The target is a bacterial polymerase nucleotidyl transferase domain-containing protein.

Target sequence: MSPTPQLPVSTKGDLVALLSVNEPSLRGLGVQRLGLFGSFRRDQPTSESDVDLYVEFAPGQATFDHFMDLSFFCEALFGRRVEIVTPNSLSPHLGPHILRDLEYVLG

Starting minibinder sequence: SVLREFGTIAREHPGDKAAAKAAMREVISKVTGMPLSDIDLDNMNYLDVAAIVVEAELRLAQQ

This is the structural model for those sequences.
Amino acid sequence: MSPTPQLPVSTKGDLVALLSVNEPSLRGLGVQRLGLFGSFRRDQPTSESDVDLYVEFAPGQATFDHFMDLSFFCEALFGRRVEIVTPNSLSPHLGPHILRDLEYVLG
Amino acid sequence: SVLREFGTIAREHPGDKAAAKAAMREVISKVTGMPLSDIDLDNMNYLDVAAIVVEAELRLAQQ
Repeated sequence: MSPTPQLPVSTKGDLVALLSVNEPSLRGLGVQRLGLFGSFRRDQPTSESDVDLYVEFAPGQATFDHFMDLSFFCEALFGRRVEIVTPNSLSPHLGPHILRDLEYVLG
Repeated sequence: SVLREFGTIAREHPGDKAAAKAAMREVISKVTGMPLSDIDLDNMNYLDVAAIVVEAELRLAQQ
């Protein structure tokens, strides 16, 4: 089933389902593992919530083109702004909080 | 943060990755102090650049 959302994704369950159906495309953009954090991870998003993704790229796949294409792909898929965080973008102060909140949903 | 700004820059240049990368390069140069000639986003690993930017932002926050 290839959902074509005209409305922003509104629940964690729907978001995870969209990710699962689109796993081959995500892998093609270099994704090795993908996790959720923030309001969608907690299944408490509002109409204004961004989708917060933690992305681990496969070796050699962390290019700027892949970052941009992944962002475009996910924003179109979810109908929402997407914020992508990678391991190397975690600060010493915020990183542990994100990692404790994190739920891997792909990989 | 500058890394959040990368998402905004990408959204401002849909279908024009070259323009988006040029704008990102300018922002990276400004926050890190790297000369533009040292920043080639076609050939640099995103993770390495992100780490450099995070470190630069932390140093600025300590001033």

All structures and binding effects described here are inferred by computation, not observed in experiments.

Given Leu41Phe, the first variant is expected to fall far short of the starting design in binding. This binder loop position touches target Phe64 with either side chain, but binder Arg4 loses its salt bridge to target Glu83, and binder Lys17 its contact with target Asp65. Binder Arg11 gains a hydrogen bond to the target's Val82 backbone. The bulkier ring may shift how the binder sits.

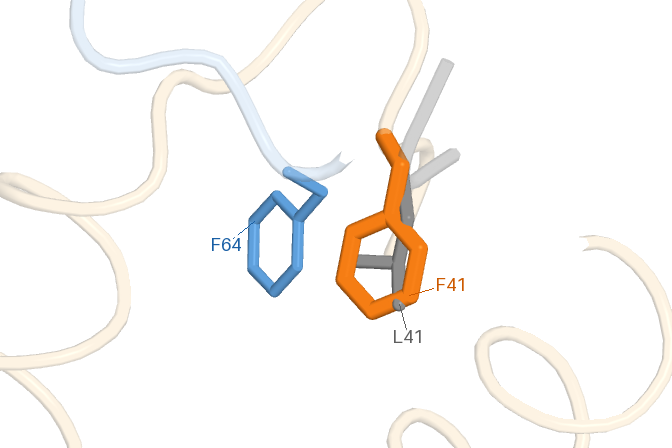
Leu41Phe beside target Phe64, with the old side chain gray, the new one orange and target residues blue. These views use one predicted model apiece and draw its polar contacts as dashes; the text follows the consensus of the predictions, so the two can differ.

The modeled complex suggests that Val54Pro greatly loosens binding. Valine in the binder's third helix rests against target Ser89 and Ser91, whereas proline only grazes Ser89, and binder Leu58 loses target Pro92. Proline lacks a backbone amide hydrogen and probably distorts the helix.

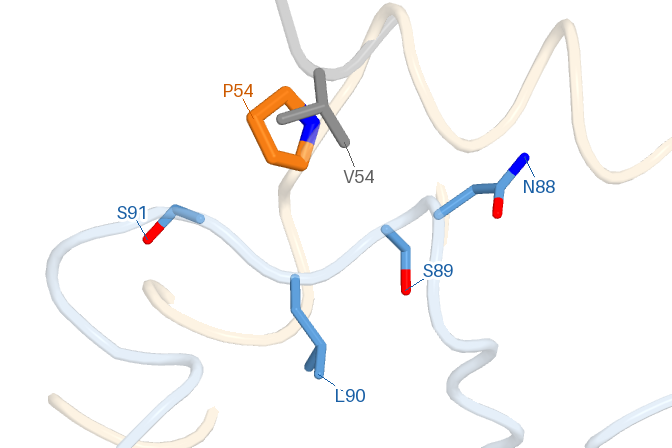
Val54Pro with target Asn88, Ser89, Leu90 and Ser91.

With Leu41Met + Asn45Asp + Leu58Trp, the binder is predicted to bind much less avidly. Met41 still meets target Phe64, while Asp45, also in a loop, loses asparagine's faint contact with that ring. In the third helix, Trp58 trades target Pro92 for packing and a hydrogen bond with His93. No single change can be assigned the loss.

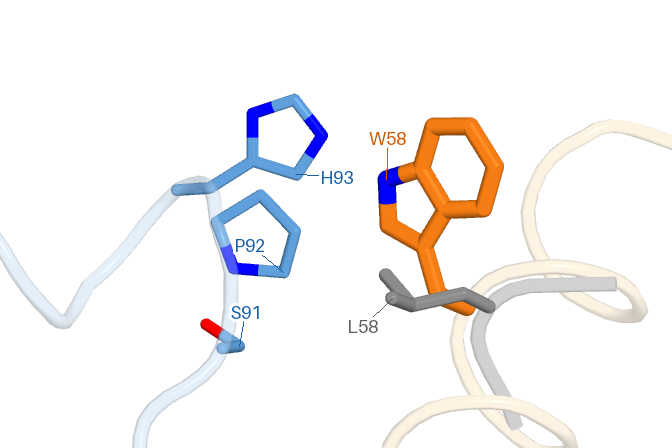
Leu58Trp with target Ser91, Pro92 and His93.

For Phe6Lys, the predicted result is a large loss relative to the best design so far, still the starting one. Lysine in the first helix retains contact with target Phe67, but a flexible, charged chain is probably a poor partner for that ring. Binder Lys17 gains a salt bridge to target Asp65, but binder Asp42 also nears that like charge, and binder Leu3 leaves target Ser89.

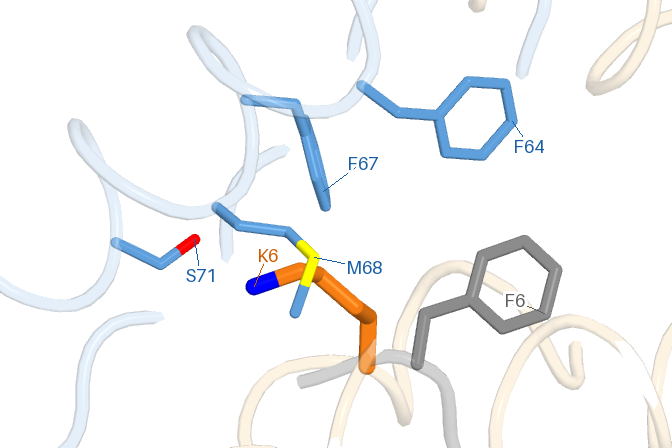
Phe6Lys with target Phe64, Phe67, Met68 and Ser71.

Variant Arg11Trp is predicted to lower affinity. Arginine in the first helix forms salt bridges with target Glu75 and Glu83, despite lying near target Arg81. Tryptophan lies against target Glu75, Arg80 and Arg81 and hydrogen-bonds to Glu75 through its backbone. Binder Gly7 and Thr8 gain contacts, while binder Phe6 loses target Phe67. The additions apparently cannot replace the lost charge pairing and aromatic contact.

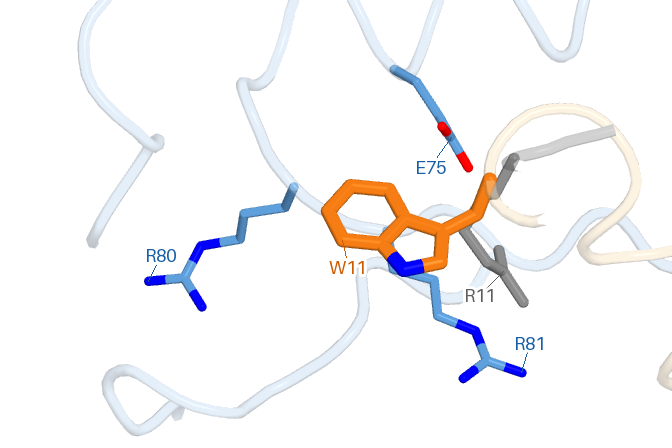
Arg11Trp with target Glu75, Arg80 and Arg81, the old binder overlaid on the new pose.

Following Phe6Ile, the modeled complex shows impaired binding. Isoleucine scarcely reaches target Phe67, against which phenylalanine sits. Together with the lysine result, this suggests that the position benefits from an aromatic ring's size and shape, and that hydrophobicity alone is insufficient.

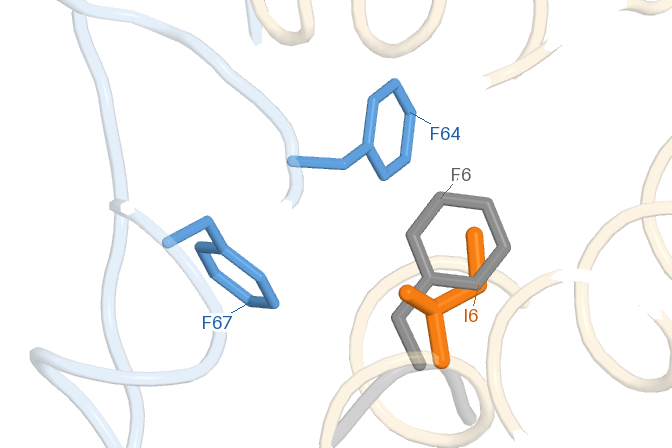
Phe6Ile with target Phe64 and Phe67.

Given Ala10Leu, the variant is expected to surpass the starting design in binding. Alanine in the first helix touches only target Phe72, whereas leucine also reaches Met68, plausibly filling spare room on this hydrophobic surface. Binder Lys17 also gains a salt bridge to target Asp65. This becomes the best design so far, and Leu10 is carried forward.

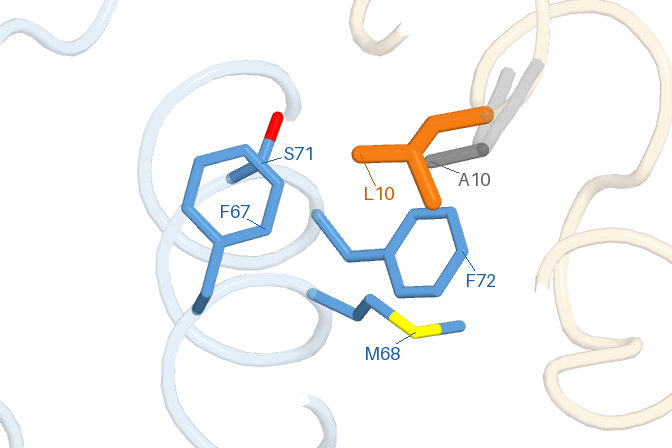
Ala10Leu with target Phe67, Met68, Ser71 and Phe72.

Modeling suggests that Leu3Val + Lys17Gly + Leu47Val leaves binding about the same. Val3 gives up target Ser89 and only brushes Ile84. Gly17, in the second helix, forfeits the salt bridges to target Asp65 and Asp69. Val47, in the third, keeps target Ala62 and Thr86 but loses Asn88, which binder Ala51 now touches. The contacts do not explain why these losses are tolerated, and the changes are not kept.

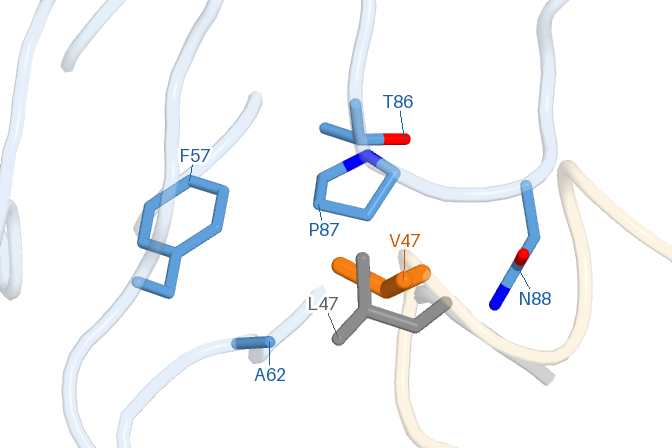
Leu47Val with target Phe57, Ala62, Thr86, Pro87 and Asn88.

With Leu10Ile + Lys17Tyr + Val49Ile, the binder is predicted to bind less avidly than the best design so far. Ile10 keeps target Met68 but exchanges Phe72 for Phe67. Tyr17 replaces the salt bridges with hydrogen bonds to target Asp69, and Ile49, in the third helix, still meets target Phe64. Since the glycine variant tolerates losing those bridges, their absence alone may not explain the decline.

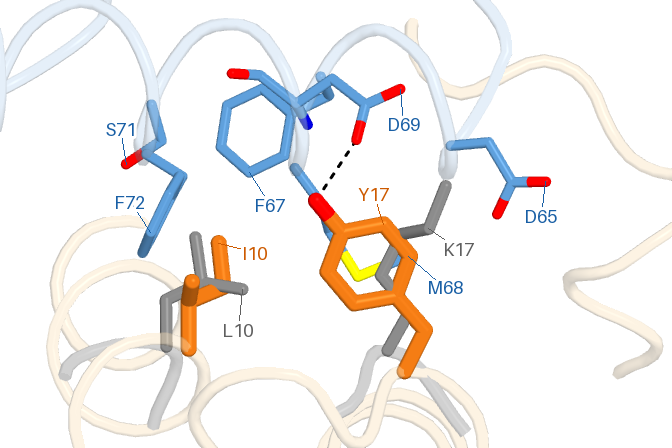
Lys17Tyr + Leu10Ile with target Asp65, Phe67, Met68, Asp69, Ser71 and Phe72.

For Phe6Ser + His13Gln + Leu47Gln, the computed result is a large loss in binding. Ser6 still touches target Phe67, loop residue Gln13 stays marginal to target Phe72, and Gln47 preserves leucine's contacts. Binder Met24, however, loses target Phe64. Removing the ring at position 6 is a plausible cause given the earlier variants, though it is not isolated here.

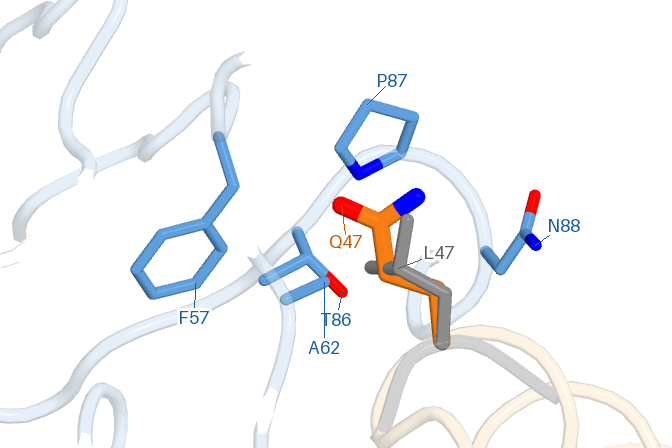
Leu47Gln with target Phe57, Ala62, Thr86, Pro87 and Asn88.

Variant Leu3Phe + Tyr46Phe + Leu47Phe is predicted to lower affinity sharply. Phe3 keeps target Ser89. At the start of the third helix, Phe46 retains tyrosine's backbone hydrogen bond to target Ala62 and its contacts with Phe64, Phe67 and Thr86. Phe47 additionally reaches target Phe57 and Pro87, and binder Ala50 gains target Asn88. These broader contacts do not account for the loss.

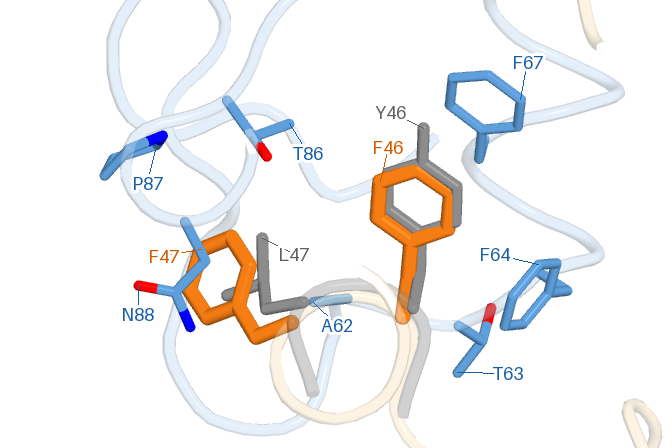
Tyr46Phe + Leu47Phe with target Ala62, Thr63, Phe64, Phe67, Thr86, Pro87 and Asn88.

Following Tyr46Phe alone, the modeled complex shows impaired binding. The ring still lies against target Phe64 and Phe67, and the backbone bond to Ala62 persists, but contact with Thr86 disappears. Tyrosine's hydroxyl therefore seems useful, and its removal may contribute to the preceding variant's loss.

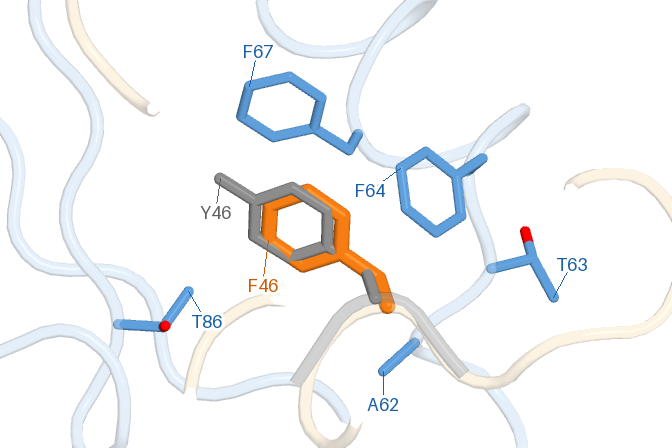
Tyr46Phe with target Ala62, Thr63, Phe64, Phe67 and Thr86.

Given Ala23Lys + Leu47Asp + Leu58Glu, the variant is expected to bind better than the best design so far. Position 23, in the second helix, has no steady target contact before or after, and Glu58 touches target Pro92 as leucine does. Asp47 gives up packing against target Ala62 and Thr86, but adds hydrogen bonds to Thr86 and the Asn88 backbone. Binder Ala51 also gains target Asn88. A short carboxylate plausibly suits this polar loop, although its contribution is not isolated. All three changes are carried forward alongside Leu10.

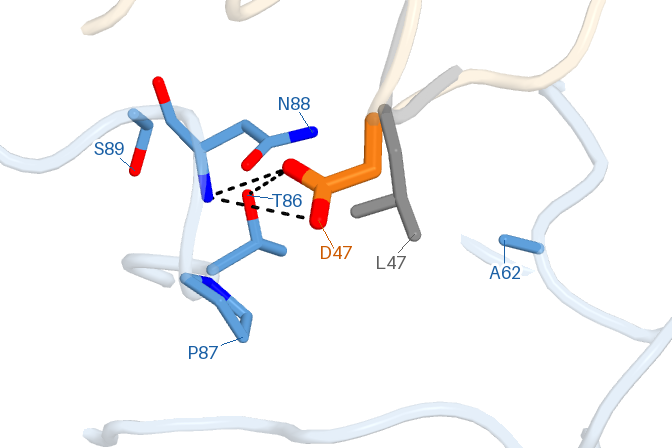
Leu47Asp with target Ala62, Thr86, Pro87, Asn88 and Ser89.

The modeled complex suggests that Asn45Ser + Asp48Asn + Leu60Lys loosens binding relative to this new best design. Position 45 remains marginal to target Ala62 and Phe64. In the third helix, position 48 still only skims target Asn88, and position 60 has no steady contact. The effect may be indirect: binder Asp47 gains target Ala62 but loses its bond to the Asn88 backbone, and binder Lys17 no longer rests against target Asp69.

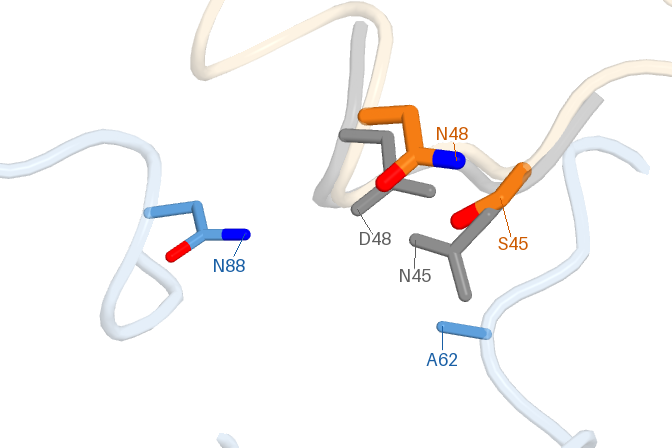
Asn45Ser + Asp48Asn with target Ala62 and Asn88.

With Tyr46Phe, now made in the Asp47-containing design, the binder is expected to bind less avidly. This time phenylalanine retains all of tyrosine's contacts, including target Thr86. The preference for tyrosine thus recurs, but lost Thr86 contact cannot be its general explanation.

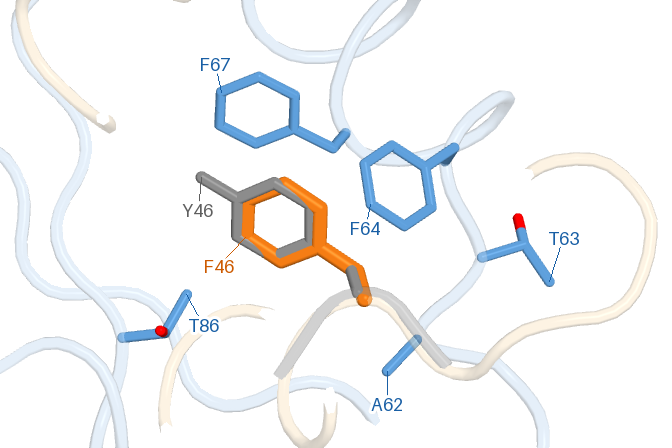
Tyr46Phe with target Ala62, Thr63, Phe64, Phe67 and Thr86.

For Tyr46Arg, the predicted result is a loss relative to the best design so far. Arginine preserves the backbone bond to target Ala62, still meets Phe64 and Phe67, and hydrogen-bonds to Thr86 instead of packing against it. Binder Lys17 loses its packing with target Asp69. A flexible, charged chain may fit these rings less well than tyrosine does.

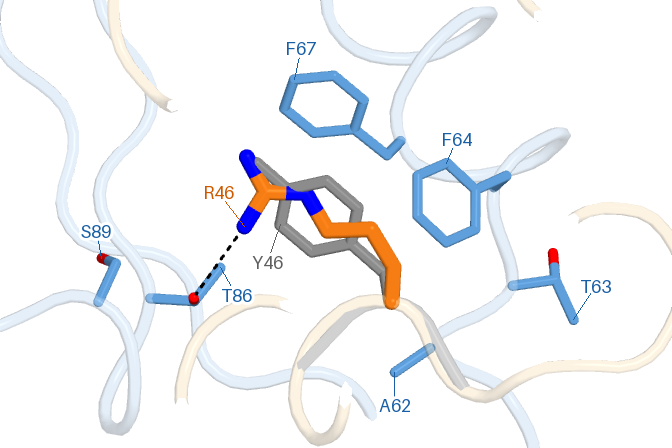
Tyr46Arg with target Ala62, Thr63, Phe64, Phe67, Thr86 and Ser89.

The best design overall carries Ala10Leu + Ala23Lys + Leu47Asp + Leu58Glu. Its interface is modeled with confidence, and it is predicted to bind far better than the starting design.

Final sequence: SVLREFGTILREHPGDKAAAKAKMREVISKVTGMPLSDIDLDNMNYDDVAAIVVEAEERLAQQ

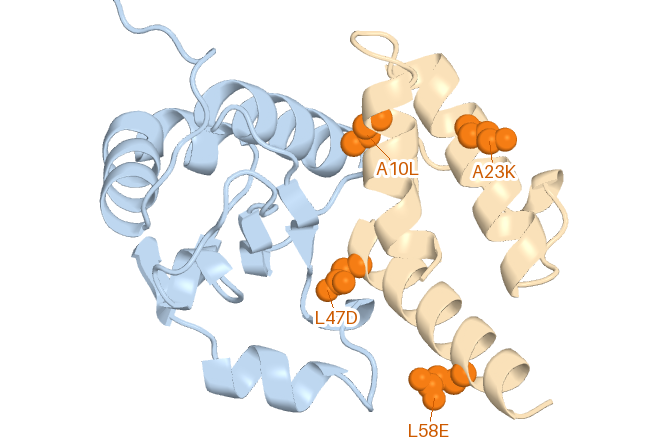
The final complex, with the target pale blue, the binder pale orange and side chains that differ from the start as orange spheres.

The predictions favor a binder that covers the target's hydrophobic Phe64, Phe67, Met68 and Phe72 with well-fitted side chains. On the binder, these are phenylalanine at 6, leucine at 10, leucine rather than phenylalanine at 41, and tyrosine at 46, supported by Met24 and Val49. Around this patch, they favor binder Arg11 near target Glu75. Binder Lys17 and Lys21 pair with the target's Asp65, and Lys17 also with Asp69, though Lys17 appears dispensable in one combination.

Along the target's Thr86 to Pro92 stretch, the predictions favor an intact binder helix with valine at 54 and hydrogen-bonding aspartate at 47, the latter supported only in company with Lys23 and Glu58. They disfavor proline at 54, nonaromatic residues at 6, tryptophan at 11, and phenylalanine or arginine at 46. Larger side chains that merely add contacts do not reliably improve predicted binding.